User: What chemical problem does this site on an ADP-ribosyltransferase from Weeksellaceae pose for a nanobody?

The target sequence: MTGFYSTQEKLMNEALEKLPVYESENLLYRIENISEEQINRIYKVGKEITNKHFTSSSYDDFAIGKAMERRPYTILIRIESKNGRMIESLSTFNQEKEVLFKSKTKFYVDDIRMSTSPEDYITSIKTIILKEK

The starting nanobody: EVQLVESGGGLVQPGGSLRLSCAASGFTISNYYMSWVRQAPGKGLEWIGRIDRSGTTKYNPSLKSLVTISRDNSKNTLYLQMNSLRAEDTATYYCARVFPFFGIPLYWGQGTTVTVSS

Modelled complex:
């Protein structure tokens, strides 16, 4: 089982190498539904994290907004990409405008803040800024 | 780099009108939700309104009769038309690229100051 997952991981990483790099300076979007305890354990400003699995993101805030209508979430993650790969050509979900990072990608936690809506001054989301290493 | 630059502020008499501009670079304005907010001296931020990708607008109910948000996609520029200005409309006006559905600002401009005074 472990060898099988390692083989598929290798094949996916090789496939990603053939796709266009996301070259924009615009930060990517990702949402996660994790507890405050998990957030505090995983994300610490000034620390590096390694995501063991492939990290999915989008360059389109509209796509993420639609995902937020469908799924629970507790945080918004913004990612400064270096080697994220645009996977639109591989996917029937090209409306998602997805950028995928290889397994075991390292990220530096640049900032953690509360983003609050000026429309009501109440609606807020914890926002984590990551920089790919 | 995402940048937003507001302009068109200045001194205007009560009852007057003013059009503010927000020039956007680093992204195509029609692909995103955009907002205008303002901050009067000594006060917190006040939301003015939002325009979505289709051009549909939503306004702060207290301001909706006084303001109009529009954009010119060929110039990548957002506008705020303000009419019947009052002394309480004196503020720094900001445009922002905002997250859909919640209007949470993700990028801000530097602001442009409007002074309404006789």
């Amino acid at each position: 089982m472990t060898g099988f997952y390692s083989t598929q991981e290798k094949l996916m990483n090789e496939a990603l190498e053939k796709l266009p790099v996301y070259e924009s300076e615009n930060l990517l979007y990702r949402i996660e539904n994790i507890s405050e305890e998990q957030i505090n354990r995983i994300y610490k400003v000034g620390k590096e994290i390694t995501n063991k699995h492939f990290t999915s993101s989008s360059y389109d805030d509209f796509a993420i907004g639609k995902a937020m209508e469908r799924r629970p979430y507790t945080i918004l993650i913004r990612i400064e990409s270096k080697n994220g790969r645009m996977i639109e050509s591989l996917s029937t979900f090209n409306q998602e405008k997805e950028v995928l990072f290889k397994s075991k990608t390292k990220f530096y936690v640049d900032d953690i803040r509360m983003s609050t809506s000026p429309e009501d001054y109440i609606t807020s989301i914890k926002t984590i800024i990551l920089k790919e290493k | 780099e995402v940048q937003l630059v507001e302009s068109g502020g200045g001194l205007v008499q009560p009852g007057g009108s003013l059009r503010l501009s927000c020039a956007a670079s680093g992204f195509t304005i029609s692909n995103y939700y955009m907002s205008w907010v303002r901050q009067a001296p000594g006060k917190g931020l006040e939301w003015i309104g939002r325009i979505d990708r289709s051009g549909t607008t939503k306004y702060n109910p207290s301001l909706k009769s006084l303001v109009t948000i529009s954009r010119d996609n060929s110039k990548n520029t957002l506008y705020l038309q303000m009419n019947s200005l009052r002394a309480e409309d004196t503020a720094t006006y900001y445009c922002a690229r905002v997250f859909p559905f919640f209007g949470i600002p993700l990028y801000w401009g530097q602001g442009t100051t409007v002074t309404v005074s006789s």

Reply: The binder has to cover oily side chains while accommodating the charges beside them. On the target, a helix mixes F62, I64 and M68 with D61, K66 and E69, strands present Y29 and R78, and a loop sets P118 next to E119. Numbering is sequential along each chain, with no antibody scheme. Every structure here, and every gain, loss or lack of effect, is a computed estimate rather than a measurement.

User: With the start as the working design, what does V98N/F99K do?

Reply: In the binder's CDR3, V98 only grazes target D61, while F99 rests against D61, I64 and M68. The pair is predicted to weaken binding, and no reliable bound arrangement emerges. Lysine's charge may be poorly suited to the nonpolar patch, though the two changes cannot be judged separately.

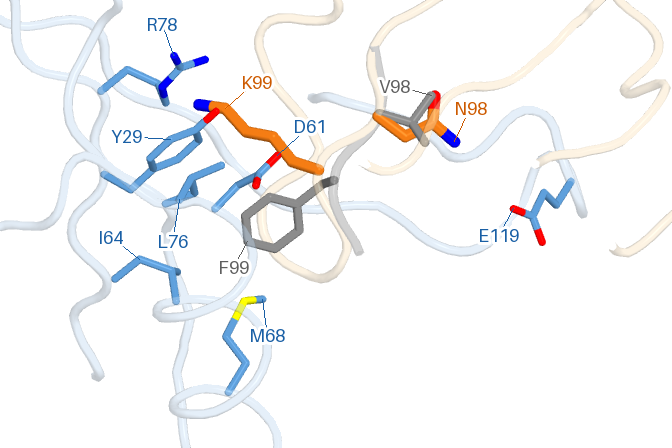
V98N/F99K near target D61, I64 and M68, with old side chains gray, new ones orange and target residues blue. In every panel, a dashed line is a polar contact in that particular model; the text counts only contacts that most of the models share.

User: What about Y33R?

Reply: Y33, in CDR1, lies against target F62. This candidate is expected to be a weaker binder. Its placement is uncertain, but losing a contact between two aromatic rings is a plausible cost.

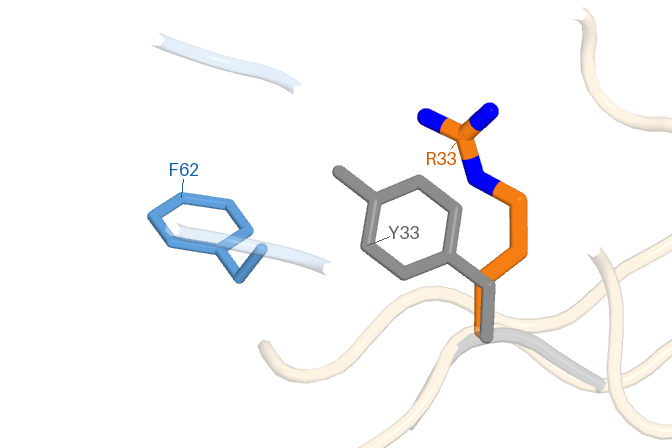
Y33R beside target F62, overlaid on the working design's pose.

User: And P100R?

Reply: P100 in CDR3 sits on target D61 and F62. Arginine here is predicted to weaken binding, with no dependable model of the complex. Proline restricts the backbone and may help shape the loop against the helix.

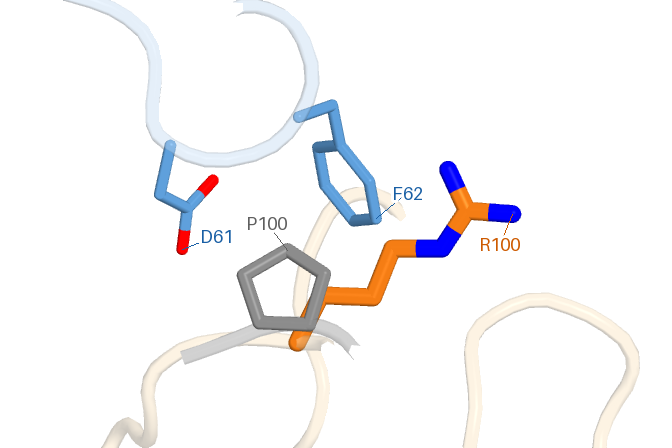
P100R with target D61 and F62.

User: How does Y33H fare?

Reply: This replaces the same tyrosine on target F62, and the result is expected to be a weaker binder. The new contacts are unresolved. Histidine is aromatic, but its smaller, more polar ring probably covers phenylalanine less well.

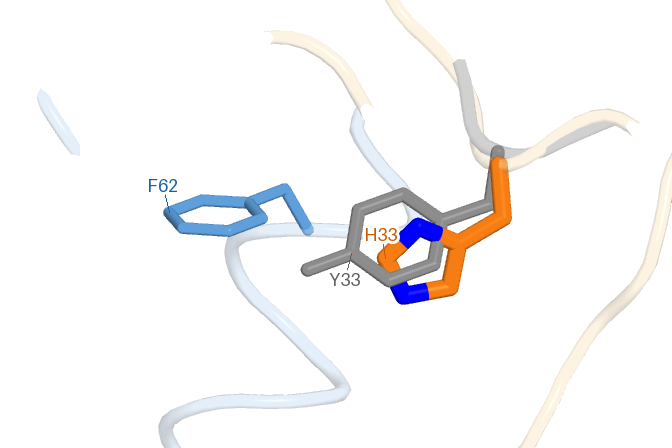
Y33H beside target F62, overlaid on the working design's pose.

User: What happens with Y107N?

Reply: Y107, at the end of CDR3, hydrogen-bonds to target R78. The change is predicted to weaken binding and leaves the binder's position unclear. Asparagine can form hydrogen bonds too, but may lack the reach.

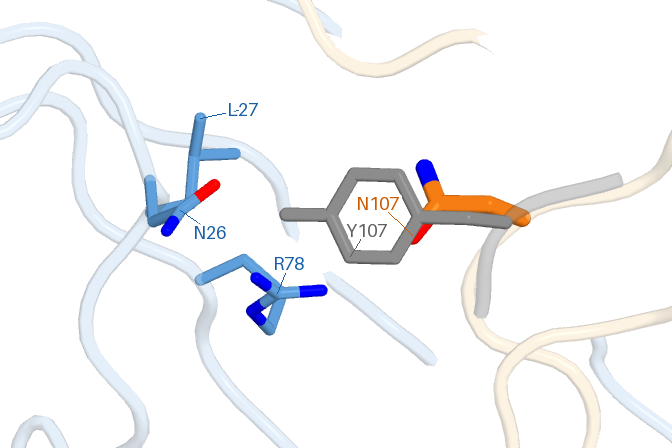
Y107N with target N26, L27 and R78.

User: And R50N?

Reply: R50 in CDR2 forms a salt bridge with target E119. The candidate is expected to be a weaker binder. No trustworthy pose is available, but a neutral amide cannot keep that charge pairing, which likely explains the loss.

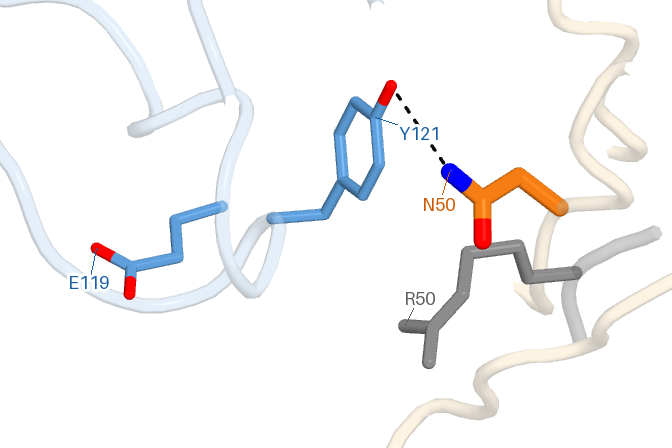
R50N with target E119 and Y121.

User: What does Y32R do?

Reply: Y32 in CDR1 leans on target D61. Arginine is predicted to strengthen binding, so this becomes the working design. R32 itself scarcely reaches D61, while binder R97 gains a hydrogen bond to target N26. A positive charge near the acidic side chain may help, although this model shows no salt bridge between them.

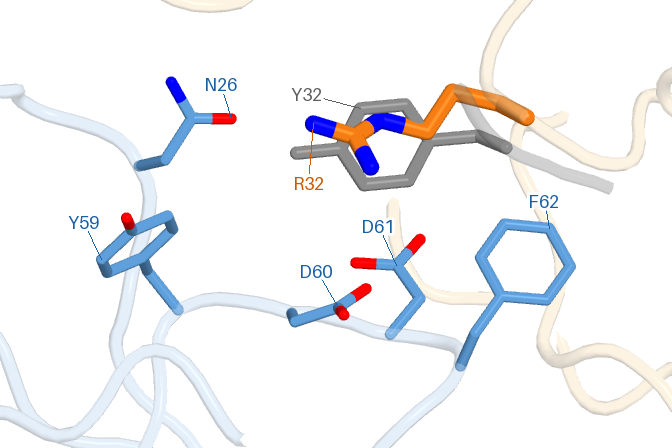
Y32R with target N26, D60, D61 and F62.

User: Building on that, what about F99Y?

Reply: Binder F99 now contacts target Y29, D61, I64, M68 and L76. With tyrosine, the candidate is expected to be a much weaker binder, and it cannot be placed reliably. The only addition is a hydroxyl, which suggests that this largely nonpolar pocket lacks either room or a hydrogen-bond partner for it.

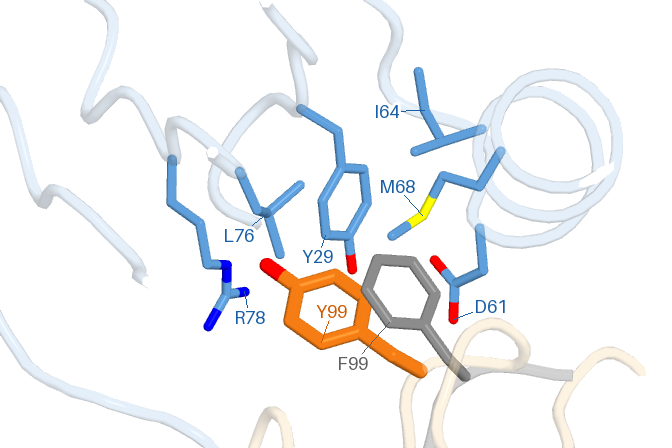
F99Y overlaid on the working design's pose, among target Y29, I64, M68 and L76.

User: And L106G?

Reply: L106 in CDR3 lies against target Y29 and R78 and makes a backbone hydrogen bond with R78. Glycine is predicted to weaken binding greatly, with no clear pose. Removing the side chain probably costs packing and also loosens the loop.

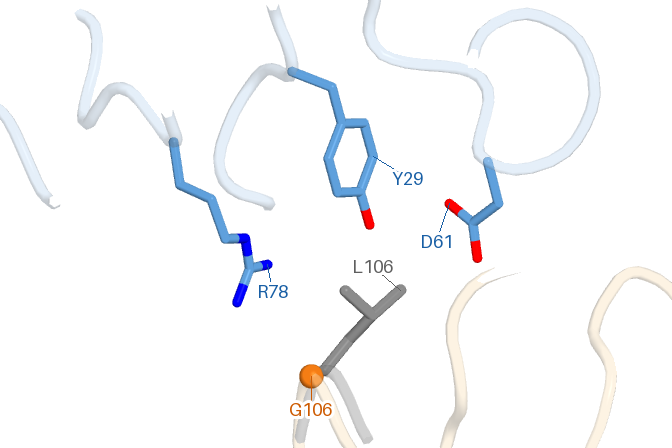
L106G overlaid on the working design's pose, near target Y29 and R78.

User: How about V98A/G103A?

Reply: Both CDR3 residues make only glancing contact, V98 with target D61 and G103 with target S117, P118 and E119. This candidate is expected to be a far weaker binder and has no dependable structure. Such light contacts do not explain the loss; either change might disturb the loop's shape.

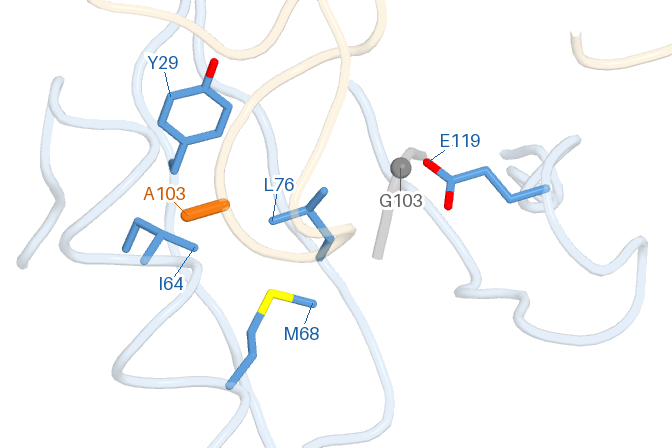
G103A overlaid on the working design's pose, with target Y29, M68 and E119.

User: What does F102V do?

Reply: F102 in CDR3 touches target M68 and T123 and has a backbone hydrogen bond with S117. Valine is predicted to strengthen binding greatly and joins Y32R in the working design.

V102 keeps those contacts and adds target E69. Elsewhere in the binder, K58 gains a salt bridge to target E119, F99 reaches target G65 and F101 reaches target F62. Binder I104 loses its contact with S117, and Y107 its hydrogen bond to target R78. The smaller side chain may let the loop settle closer against the helix.

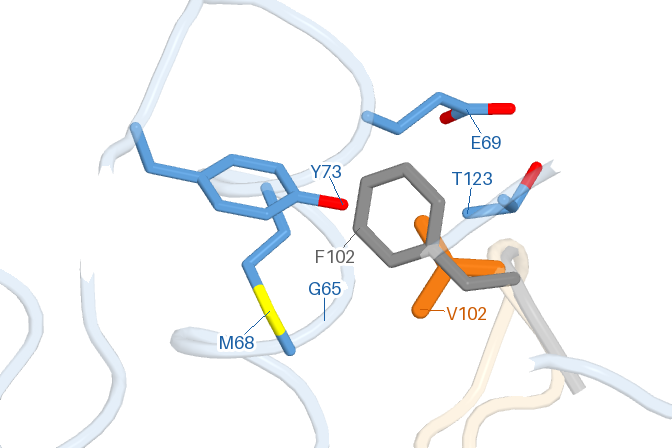
F102V with target M68, E69, Y73 and T123.

User: And R53M/F99H?

Reply: R53 in CDR2 rests on target F62, and binder F99 fills the pocket around target I64 and M68. Together the changes are predicted to weaken binding sharply, leaving the pose undetermined. A polar histidine in that pocket would fit the lysine and tyrosine results, but R53M may contribute.

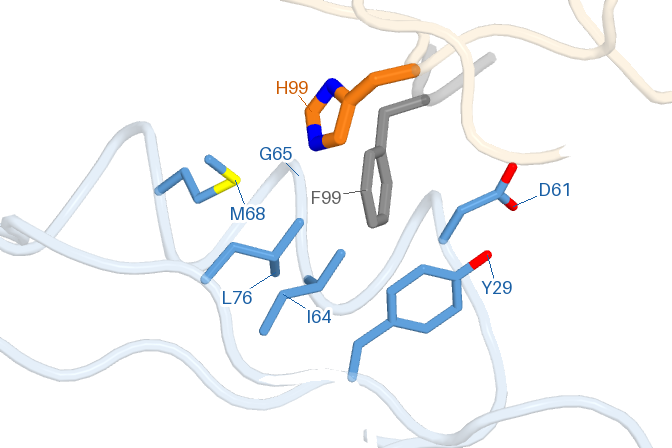
F99H among target Y29, D61, I64, M68 and L76.

User: What about P105L?

Reply: P105 in CDR3 sits against target P118. The leucine candidate is expected to be a much weaker binder. L105 still touches P118 and adds a hydrogen bond between its backbone and that of target T116. However, binder W47 loses its backbone hydrogen bond with target Y121, and binder V102 and I104 lose contact with target T123 and S124, respectively. Proline's rigidity may keep the surrounding interface aligned.

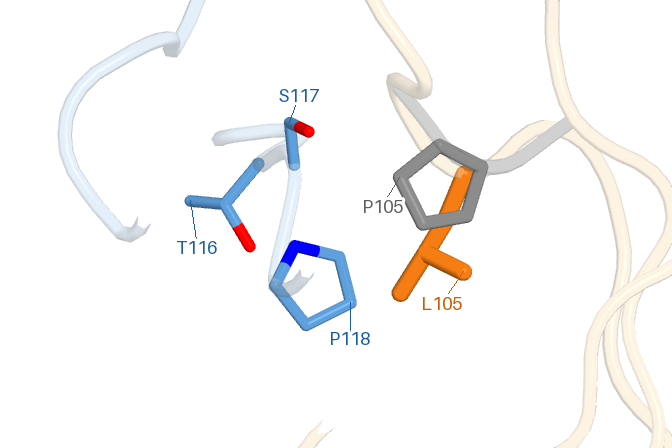
P105L with target T116, S117 and P118.

User: How does F99L/G103Y fare?

Reply: Binder F99 contacts target Y29, D61, I64, G65, M68 and L76, while G103 just brushes target S117 and P118. The pair is predicted to strengthen binding, and both changes enter the working design.

L99 keeps target D61, I64 and M68, and Y103 lies against E119. Binder I104 and L106 pick up contacts with target T116 and R78, respectively, and binder G26 gains a backbone hydrogen bond with target N26. Binder V102 gives up its bond to S117, and Y107 its packing against target L27. Leucine plausibly keeps the pocket nonpolar while tyrosine covers more surface, but neither can be credited alone.

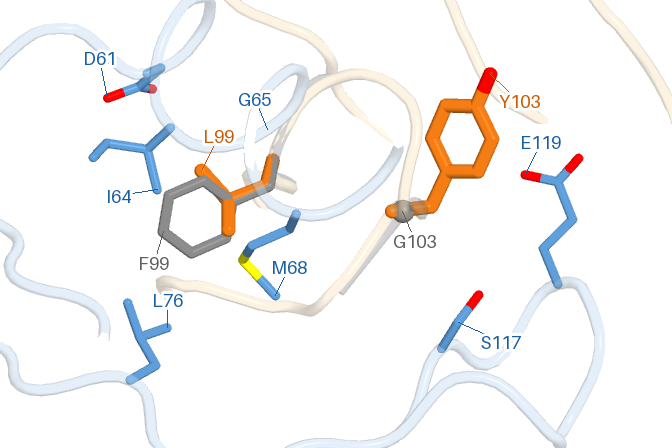
F99L/G103Y with target D61, I64, M68 and E119.

User: And P100R/V102L?

Reply: Binder P100 touches target D61 and F62, and V102 touches target M68 and E69. This candidate is expected to be a weaker binder. R100 runs along target F62, G65 and K66 and forms a salt bridge with E69, L102 meets target M68, T123 and I125, and binder R32 pairs with target D60.

Against that, binder K58 loses its bridge to E119, binder G26 and R97 lose hydrogen bonds to target N26 while V2 gains one, and binder E1 approaches the like-charged target E25. The binder seems to shift, giving up more than it gains. P100R is also unfavorable alone, so leucine's part is unclear.

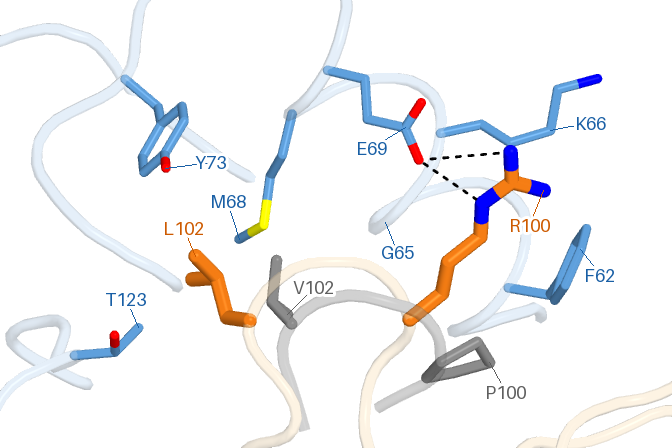
P100R/V102L with target F62, K66, M68, E69 and T123.

User: What does F101Y do?

Reply: F101 in CDR3 lies across target F62, G65, K66 and E69. Predicted binding is essentially unchanged, and the working design keeps phenylalanine. Y101 touches the same residues, while binder Y33 gains packing against target F62 and Y107 loses it against target R78. The hydroxyl is probably tolerated because these surroundings are fairly polar.

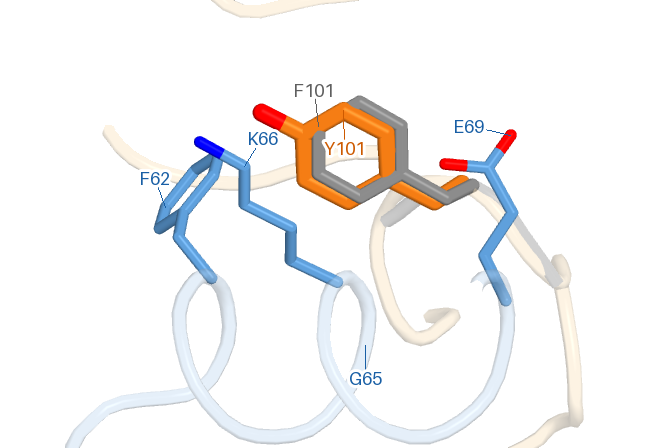
F101Y with target F62, G65, K66 and E69.

User: And I104K?

Reply: I104 in CDR3 nestles among target S115, T116, T123, S124 and I125. Lysine is predicted to weaken binding greatly, and no reliable pose results. It likely puts a charge where a branched, nonpolar side chain is shielded from water.

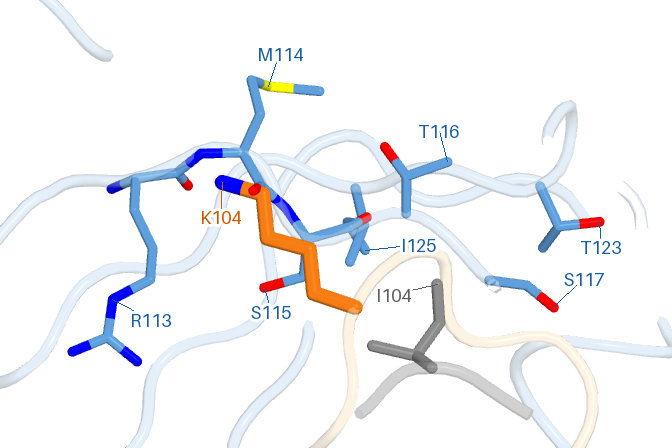
I104K overlaid on the working design's pose, near target S115, T116, T123 and I125.

User: Which design ranks highest overall?

Reply: The one carrying Y32R/F99L/F102V/G103Y. It is expected to be a much stronger binder than the start, and its interface is modelled with confidence.

Its sequence: EVQLVESGGGLVQPGGSLRLSCAASGFTISNRYMSWVRQAPGKGLEWIGRIDRSGTTKYNPSLKSLVTISRDNSKNTLYLQMNSLRAEDTATYYCARVLPFVYIPLYWGQGTTVTVSS

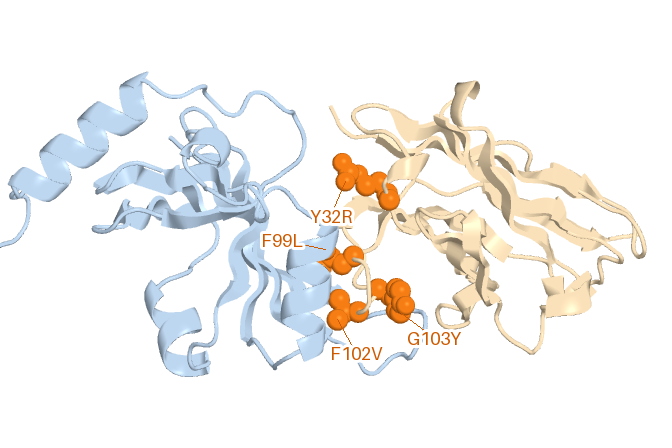
The whole final complex, with the target pale blue, the binder pale orange and side chains that differ from the start as orange spheres.

User: So what does this target want from a binder?

Reply: The predictions favor a mostly nonpolar CDR3 spanning the helix, strands and loop. Against the target helix, they favor leucine or phenylalanine at binder position 99, proline at 100, either phenylalanine or tyrosine at 101 and a compact valine at 102. Binder I104 covers the strands around target S115 and I125, P105 meets target P118, and L106 and Y107 engage target R78. Tyrosine at 103 is supported only together with L99.

Around that core, they favor positive charges facing the target's acids: in the final model, binder R32 and R97 pair with D61, and R50 and K58 with E119. Tyrosine is preferred at binder position 33, and framework V37, L45 and W47 hold the target loop from P118 to Y121.

They disfavor polar or charged groups at 99, lysine at 104, replacing either CDR3 proline, and shortening binder R50, L106 or Y107. They also caution against judging a change by one new hydrogen bond or salt bridge, since it can come at the cost of contacts elsewhere.